# Design review: a minibinder against FlgB

The target is FlgB, a rod protein of the flagellar basal body, from Anaerosporobacter. The binding site is mostly helical and combines FlgB's N-terminal region, a middle segment and its C-terminal helix into a largely hydrophobic surface with a few charges.

Target sequence: MILSDAYNYINVTGQAAAASKMRSTVIANNIANVDTPNYKRQDVKFESLLAAQMSGGGSLDSKIASMDLARLNAQVYTDNANLSYRSDGNNVDISTESSYYAQSQLKYNTLVDYMNRGFSAIKIAMGK

Starting binder, 63 residues: MNVVLLIQLIAAKMPLIIVKKAYDVNNDDDDDDDDDDDDDDLLEMLEEAAREFDDAKSALDSQ

Predicted complex (target, then binder):
Amino acid sequence: MILSDAYNYINVTGQAAAASKMRSTVIANNIANVDTPNYKRQDVKFESLLAAQMSGGGSLDSKIASMDLARLNAQVYTDNANLSYRSDGNNVDISTESSYYAQSQLKYNTLVDYMNRGFSAIKIAMGK
Amino acid sequence: MNVVLLIQLIAAKMPLIIVKKAYDVNNDDDDDDDDDDDDDDLLEMLEEAAREFDDAKSALDSQ
Repeated sequence: MILSDAYNYINVTGQAAAASKMRSTVIANNIANVDTPNYKRQDVKFESLLAAQMSGGGSLDSKIASMDLARLNAQVYTDNANLSYRSDGNNVDISTESSYYAQSQLKYNTLVDYMNRGFSAIKIAMGK
Repeated sequence: MNVVLLIQLIAAKMPLIIVKKAYDVNNDDDDDDDDDDDDDDLLEMLEEAAREFDDAKSALDSQ
């Protein structure tokens, strides 16, 4: 049986993976709207939520154990930054957005790979 | 704080904890240096997970 500390790490890692997947979907929607007048790109807020709960003293294990998962849900926001450089009011830059997509997919794949390694070890320990 | 490196540290710790627990369960107090392939696989996984966690920790500490 997995100890509760392993479960805590699975939950946080899973939330990070879910956030990365959500970000990839949001970025893909931005790319699909590169020709939509007045479109404002959306993005996902997760890292600052994690950082807020990781601040302060204490060990990594204790911080993960006390993590409030309800406050780690990825949040979609509209990026209204002053980066609109198009006459149609659209703030999507396809080159930059494609780079964000690649970064988000790489992060998702890395997180899933770590999770699969842990699950494989559980399978082996259970004799299957 | 470098949150990208922090996430990588957390993600690397997860398989390390799980593999270590699996290895400990399979190696109670028996002499198991024989041909048990499951123990060899878990030891290899443990060594890899420990290396990746140490690399992530070193990267974060160098910031």

All structures and binding effects here are computed estimates that await experimental confirmation.

The binder's first helix supplies most of the starting interface, running from target Leu50 and Met54 past Tyr9 and Tyr114 to Ala121. Its second helix meets target Arg117, Ala121 and Ile124. Each trial mutates the running best binder, initially the starting design.

## Trial 1: Val3→Tyr + Ala11→His

Against the target, the Val3→Tyr + Ala11→His variant is predicted to perform worse than the running best. Binder Val3 originally rests on target Glu47, and binder Ala11 on target Tyr114. The variant cannot be placed reliably, so crowding by either new ring is only a possibility.

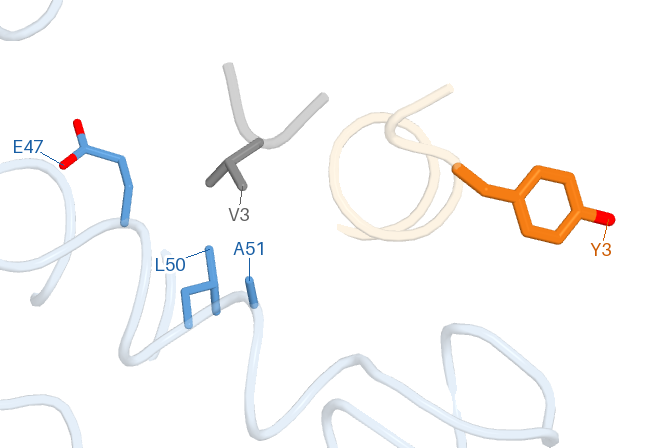
Val3→Tyr, overlaid on the earlier pose, with the old side chain gray, the new one orange and target Glu47, Leu50 and Ala51 blue. These views use one predicted model apiece and draw its polar contacts as dashes; the discussion ignores those that don't recur across predictions.

## Trial 2: Val25→Tyr + Asn26→Lys

The predicted consequence of Val25→Tyr + Asn26→Lys is greatly strengthened binding. Binder Val25 has no stable partner, whereas Tyr25 reaches target Met1. Binder Lys26, like the asparagine before it, only grazes the region around target Ala125. Elsewhere, binder Lys21 gains a salt bridge to target Asp5, and binder Glu48 loses one to target Arg117.

A better hold on the target's N-terminus, with an aromatic ring against methionine, may explain the gain, though neither mutation is tested alone. Both are carried forward.

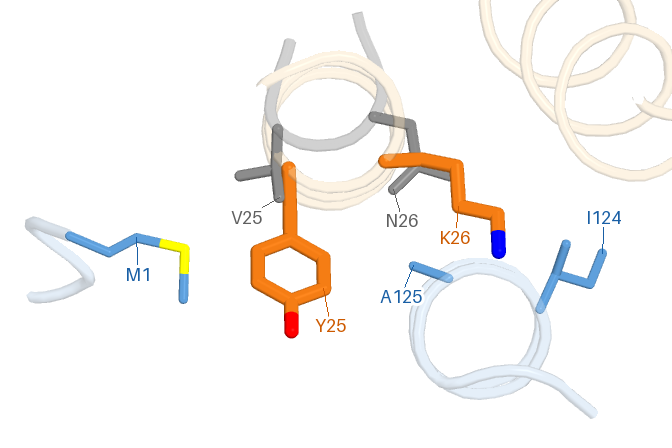
Val25→Tyr + Asn26→Lys beside target Met1, Ile124 and Ala125.

## Trial 3: Met14→Gln + Ile17→Val

With Met14→Gln + Ile17→Val, binding is expected to decrease relative to the running best. Binder Gln14 keeps target Tyr9 and Ile10 and hydrogen-bonds to the Tyr114 backbone, but loses methionine's contacts with Thr13 and Met115. Binder Val17 retains target Ala6 and Tyr9 and adds Asp5. Burying a polar amide may cost more than the hydrogen bond returns, although the smaller valine could also contribute.

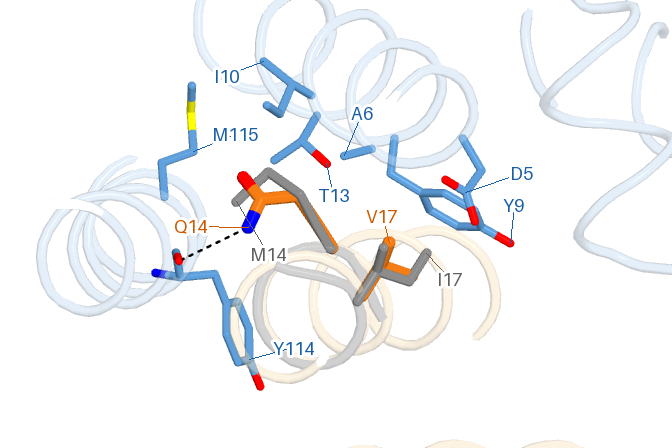
Met14→Gln + Ile17→Val among target Ala6, Tyr9, Ile10 and Tyr114.

## Trial 4: Met14→Ala

Computed affinity following Met14→Ala turns out higher. Binder Ala14 still touches target Tyr9 and Ile10 while giving up Thr13 and Met115. Binder Ala11, Pro15 and Ile17 gain target Thr13, Arg117 and Asp5 respectively, though a few other contacts lapse. A small nonpolar residue that favors helices plausibly lets this stretch seat better. Ala14 joins the running best.

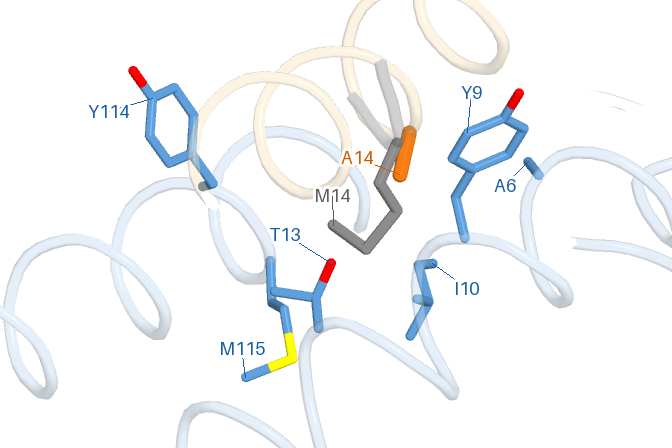
Met14→Ala facing target Tyr9, Ile10, Thr13 and Met115.

## Trial 5: Lys26→Phe + Met45→Ile

The Lys26→Phe + Met45→Ile form is predicted to grip the target less tightly. Binder position 26 contacts target Ala125 with either side chain. Binder Met45 spans target Ser120, Ala121 and Ile124, but the shorter, branched Ile45 only brushes Ile124. That lost reach is the likelier cause, though the mutations are not separated.

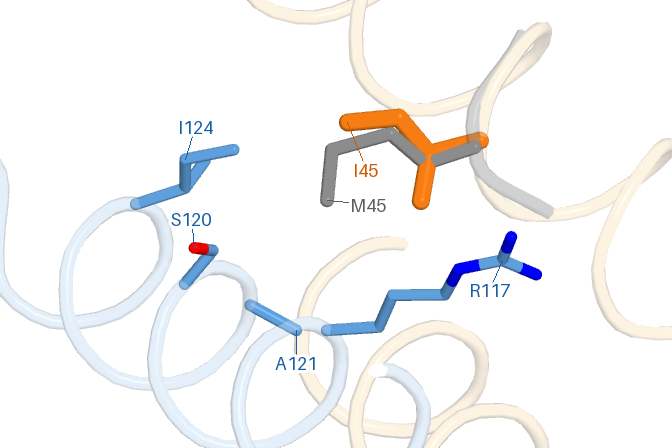
Met45→Ile near target Ser120, Ala121 and Ile124.

## Trial 6: Ala14→Gly + Ile17→Val

The Ala14→Gly + Ile17→Val variant performs worse than the running best in the prediction. Binder Gly14 loses target Ile10 and scarcely meets Tyr9. Binder Val17 keeps target Ala6 but loses Asp5 and Tyr9. Both mutations remove nonpolar surface, and glycine may also loosen the helix.

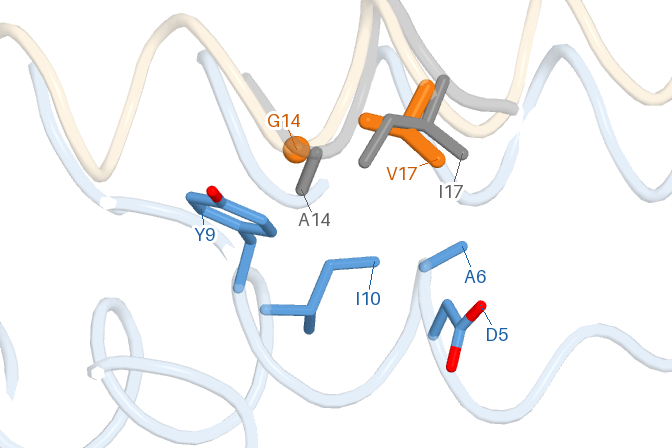
Ala14→Gly + Ile17→Val beside target Asp5, Ala6, Tyr9 and Ile10.

## Trial 7: Ala14→Ser

The modelled consequence of Ala14→Ser is weakened binding. Serine touches the same target residues as alanine, Tyr9 and Ile10, so the local contacts do not explain the decline. Its hydroxyl may be poorly accommodated between these hydrophobic side chains, and serine is a weaker helix former.

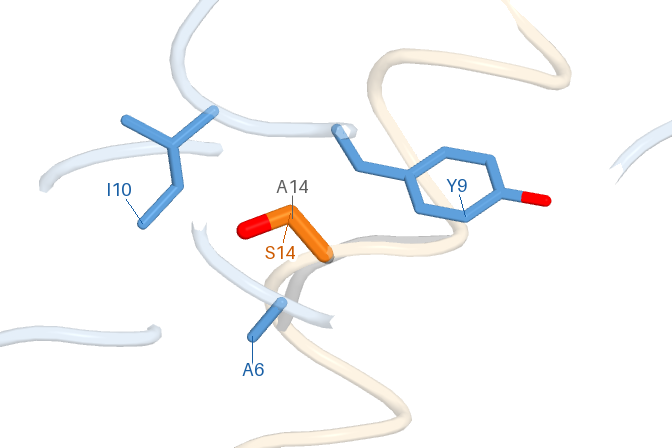
Ala14→Ser with target Ala6, Tyr9 and Ile10.

## Trial 8: Lys13→Arg + Ala14→Pro

With Lys13→Arg + Ala14→Pro, binding is expected to fall sharply. In the running best, binder Lys13 lies against target Tyr9 and pairs with Asp61, while binder Ala14 meets target Tyr9 and Ile10. No dependable pose emerges for the variant. Arginine preserves the charge, so suspicion falls on proline, which interrupts helical hydrogen bonding.

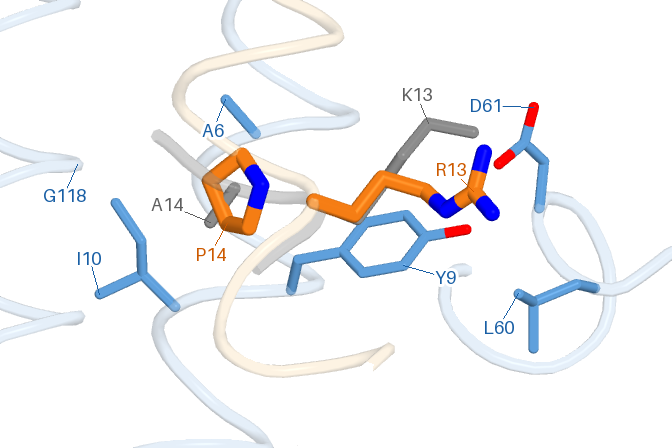
Lys13→Arg + Ala14→Pro near target Tyr9, Ile10, Leu60 and Asp61.

## Trial 9: Ala14→Tyr + Ile17→Leu

Predicted affinity following Ala14→Tyr + Ile17→Leu turns out much lower. Binder Leu17 keeps isoleucine's partners. Binder Tyr14 retains target Ile10 but trades Tyr9 for Ala6, Met115 and Gly118. Binder Ile7, Ala11 and Lys21 lose target Phe46, Thr13 and Met1 respectively, suggesting that the large ring disturbs the fit along the helix.

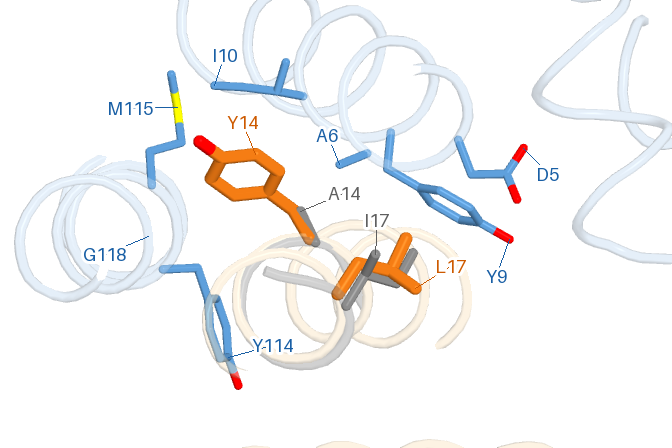
Ala14→Tyr + Ile17→Leu among target Ala6, Tyr9, Ile10, Met115 and Gly118.

## Trial 10: Ala12→Ile + Ala22→Arg

The Ala12→Ile + Ala22→Arg form is expected to grip far less tightly. Binder Ala12 sits against target Tyr114, and binder Ala22 skims target Met1, Ala121 and Ala125. The variant's placement is uncertain. Either site may lack room, and arginine brings charge into nonpolar surroundings.

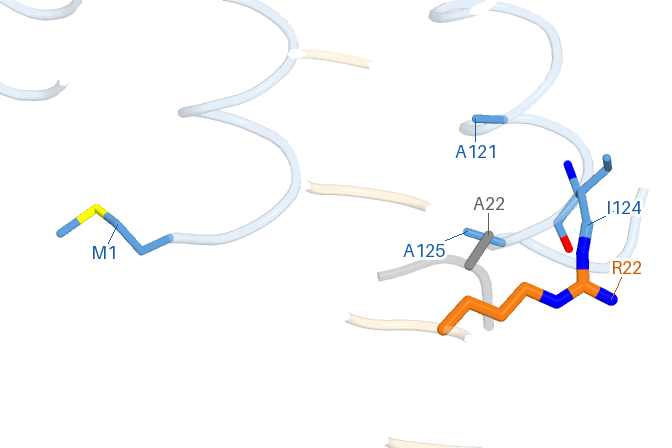
Ala22→Arg near target Met1, Ala121, Ile124 and Ala125.

## Trial 11: Val3→Lys + Leu42→Gln

Against the target, Val3→Lys + Leu42→Gln is predicted to perform far worse than the running best. Binder Val3 contacts target Glu47, and binder Leu42 contacts target Ile124. Lysine could in principle pair with the glutamate, but no trustworthy complex supports this. Making either hydrophobic residue polar may undermine the packing.

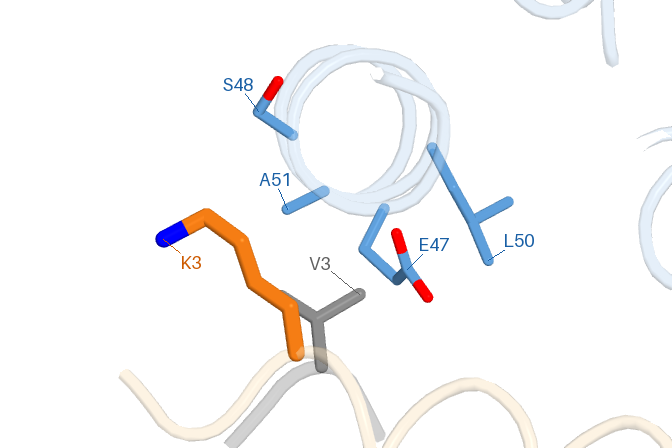
Val3→Lys beside target Glu47, Ser48, Leu50 and Ala51.

## Trial 12: Pro15→Ser + Lys21→Arg

The computed consequence of Pro15→Ser + Lys21→Arg is roughly preserved binding. Binder Ser15 loses target Arg117 but stays on Tyr114 and hydrogen-bonds to its backbone. Binder Arg21 only grazes target Leu3, giving up lysine's interactions with Met1, Ile2 and Asp5. A benefit from removing proline may offset that loss. Neither mutation is kept.

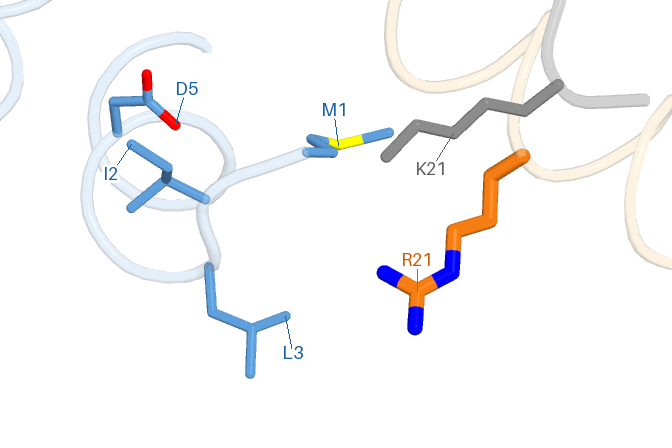
Lys21→Arg with target Met1, Ile2, Leu3 and Asp5.

## Trial 13: Ile10→Tyr

With Ile10→Tyr, binding is expected to decrease greatly. The binder's Ile10 nestles among target Tyr9, Val12 and Ile64, and the variant has no reliable bound arrangement. This hydrophobic pocket probably suits a compact aliphatic side chain better than a long ring tipped with a hydroxyl.

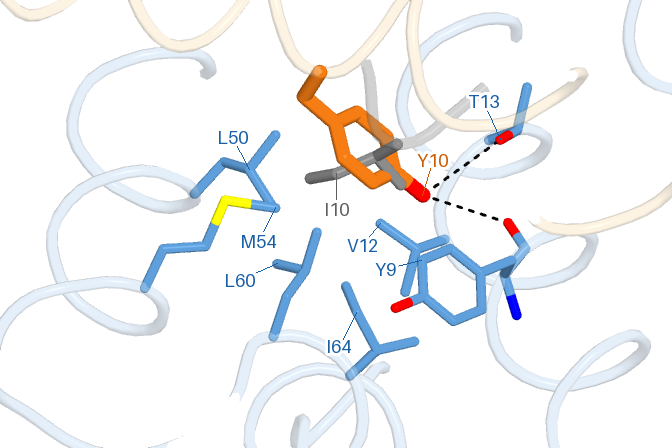
Binder Ile10→Tyr among target Tyr9, Val12, Leu50 and Ile64.

## Trial 14: Ala12→Tyr

Modelled affinity following Ala12→Tyr turns out much lower. Binder Ala12 lies against target Tyr114, and the tyrosine variant cannot be positioned with confidence. Together with the earlier variant containing Ile12, this suggests little room for bulk here.

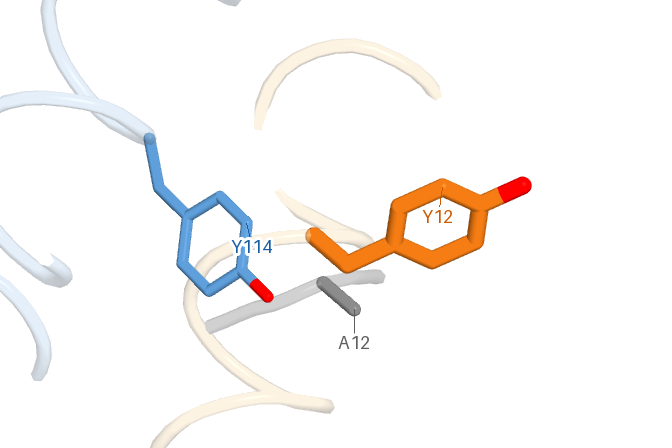
Ala12→Tyr next to target Tyr114.

## Trial 15: Lys13→Arg + Pro15→Leu

The Lys13→Arg + Pro15→Leu form is predicted to grip the target more tightly. Binder Arg13 keeps target Tyr9 and the Asp61 salt bridge and adds Leu60. Binder Leu15 covers target Tyr114 and Arg117 as proline does, but should make a more regular helix. Either mutation could supply the gain, and both are carried forward. Arginine's acceptance here further implicates Pro14 in trial 8.

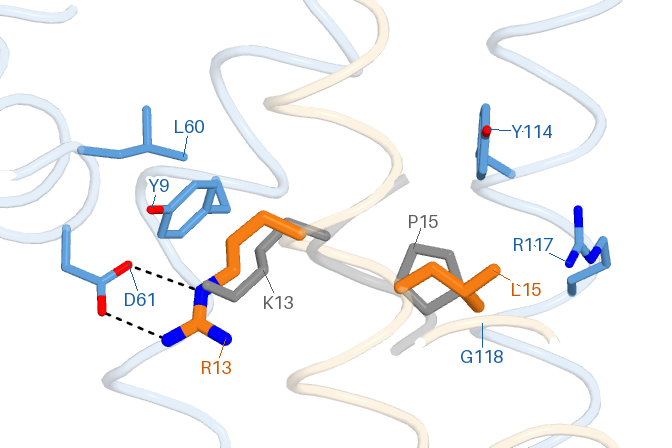
Lys13→Arg + Pro15→Leu with target Tyr9, Leu60, Asp61, Tyr114 and Arg117.

## Trial 16: Ala12→Thr + Lys21→Ile

The Ala12→Thr + Lys21→Ile variant is computed to perform worse than the running best. Binder Lys21 lies along target Met1, Ile2 and Leu3, hydrogen-bonding to the Ile2 backbone and pairing with Asp5. Isoleucine, lacking both the reach and the charge, makes no lasting contact. Binder Thr12 still meets target Tyr114, although its branching may add to the penalty.

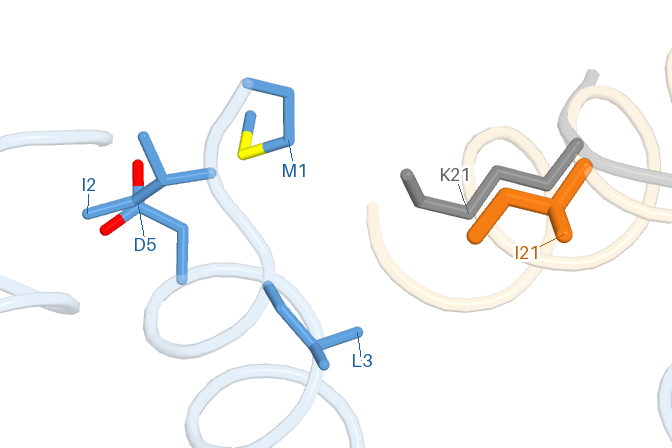
Lys21→Ile beside target Met1, Ile2, Leu3 and Asp5.

## Trial 17: Ile7→Trp + Leu42→His

The expected consequence of Ile7→Trp + Leu42→His is greatly weakened binding. Binder Ile7 fits among target Phe46, Leu50, Lys107 and Leu111, while binder Leu42 covers target Ala121, Ile124 and Ala125. The variant yields no convincing pose. Tryptophan may overfill the first site, and histidine may be too polar for the second.

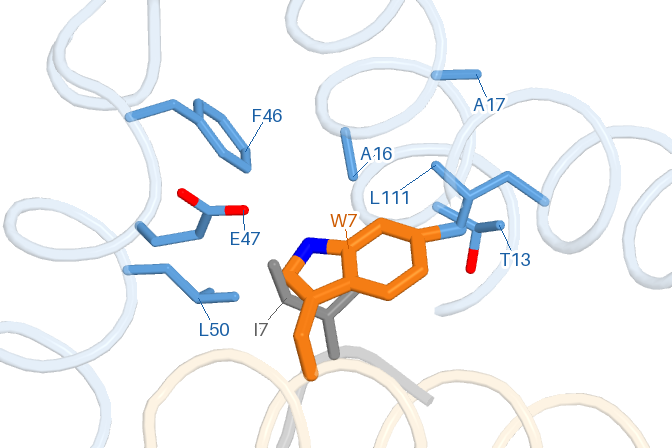
Ile7→Trp among target Phe46, Leu50 and Leu111.

## Trial 18: Val3→Ile + Ile18→Met

With Val3→Ile + Ile18→Met, binding is expected to stay about level with the running best. Binder Ile3 adds target Leu50 and Ala51 to Glu47, and binder Met18 adds target Phe119 to Ile10, Gly118 and Ile122. However, binder Ile7, Ile10 and Arg13 lose target Phe46, Leu50 and Leu60 respectively, so packing seems merely redistributed. Neither mutation is kept.

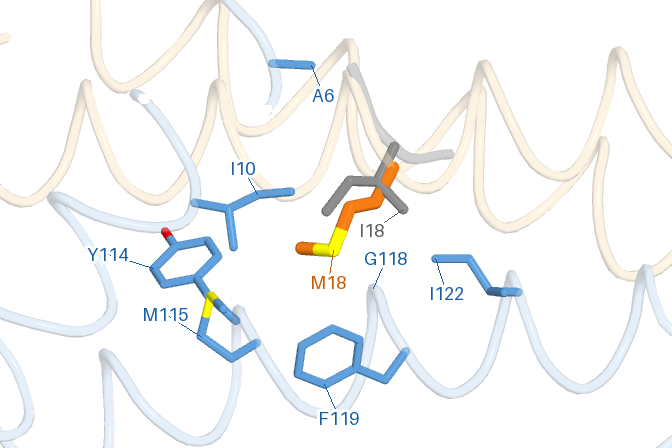
Ile18→Met near target Ile10, Gly118, Phe119 and Ile122.

## Trial 19: Ile10→Gln + Ala11→Gly

Predicted affinity following Ile10→Gln + Ala11→Gly turns out far lower. Binder Gln10 abandons the pocket formed by target Tyr9, Val12, Leu50 and Ile64. Binder Gly11 only skims target Leu111 and Tyr114, where alanine rests on the latter. Binder Leu6 and Ile7 also lose contacts, suggesting that the whole segment loosens without this nonpolar support.

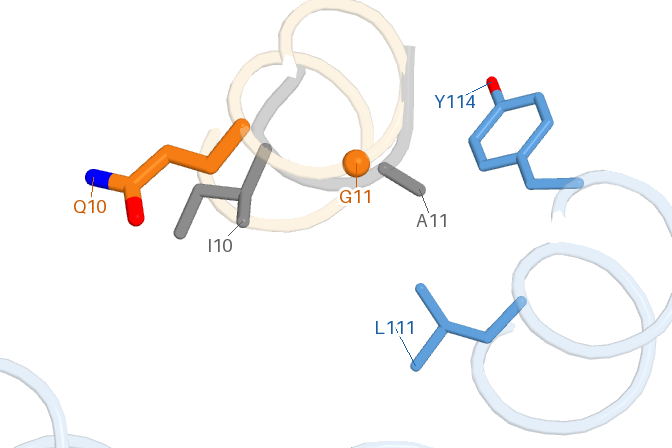
Ile10→Gln + Ala11→Gly near target Leu111 and Tyr114, with the earlier binder overlaid on the new pose.

## The resulting design

The overall best comes from trial 15 and carries Lys13→Arg + Met14→Ala + Pro15→Leu + Val25→Tyr + Asn26→Lys. It is predicted to bind far better than the starting design, and its interface is modelled with confidence.

Final sequence: MNVVLLIQLIAARALLIIVKKAYDYKNDDDDDDDDDDDDDDLLEMLEEAAREFDDAKSALDSQ

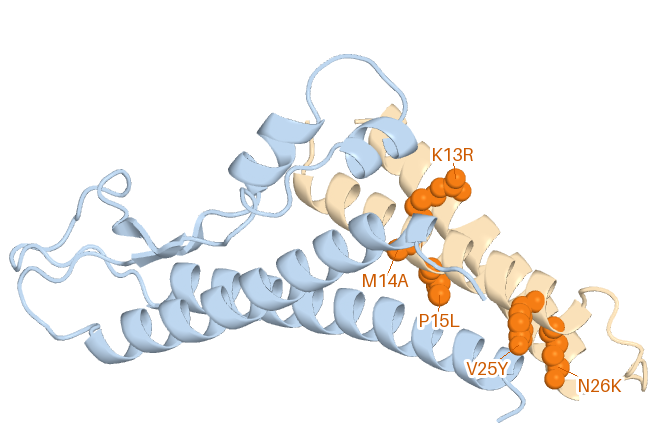
The final complex, with the target pale blue, the binder pale orange and side chains that differ from the start as orange spheres.

## What FlgB wants from a binder

The predictions favor a regular first helix with aliphatic anchors. Binder Ile7 faces target Phe46 and Leu50, binder Ile10 faces target Tyr9, Val12 and Ile64, and binder Ile18 faces target Gly118 and Ile122. On the second helix, binder Leu42 and Met45 cover the patch around target Ala121. Conservative hydrophobic swaps at binder positions 3 and 18 are tolerated together.

Between the anchors, small side chains fare best. Alanine is favored at binder position 14, against target Tyr9, and at positions 11 and 12, against target Tyr114, although the evidence for position 11 comes only from paired mutations.

Around this core, the favored design pairs binder Arg13 with target Asp61 and binder Lys21 with target Asp5. It also sets binder Leu15 on target Tyr114, and binder Tyr25 and Lys26 where the target's two ends meet. Arg13 arrives with Leu15, and Tyr25 with Lys26, so their individual contributions remain open.

The predictions argue against aromatic bulk at binder positions 10 and 12, and less directly at 7, 11 and 14. They also disfavor polar replacements for the hydrophobic anchors, and proline or glycine in the middle of the first helix.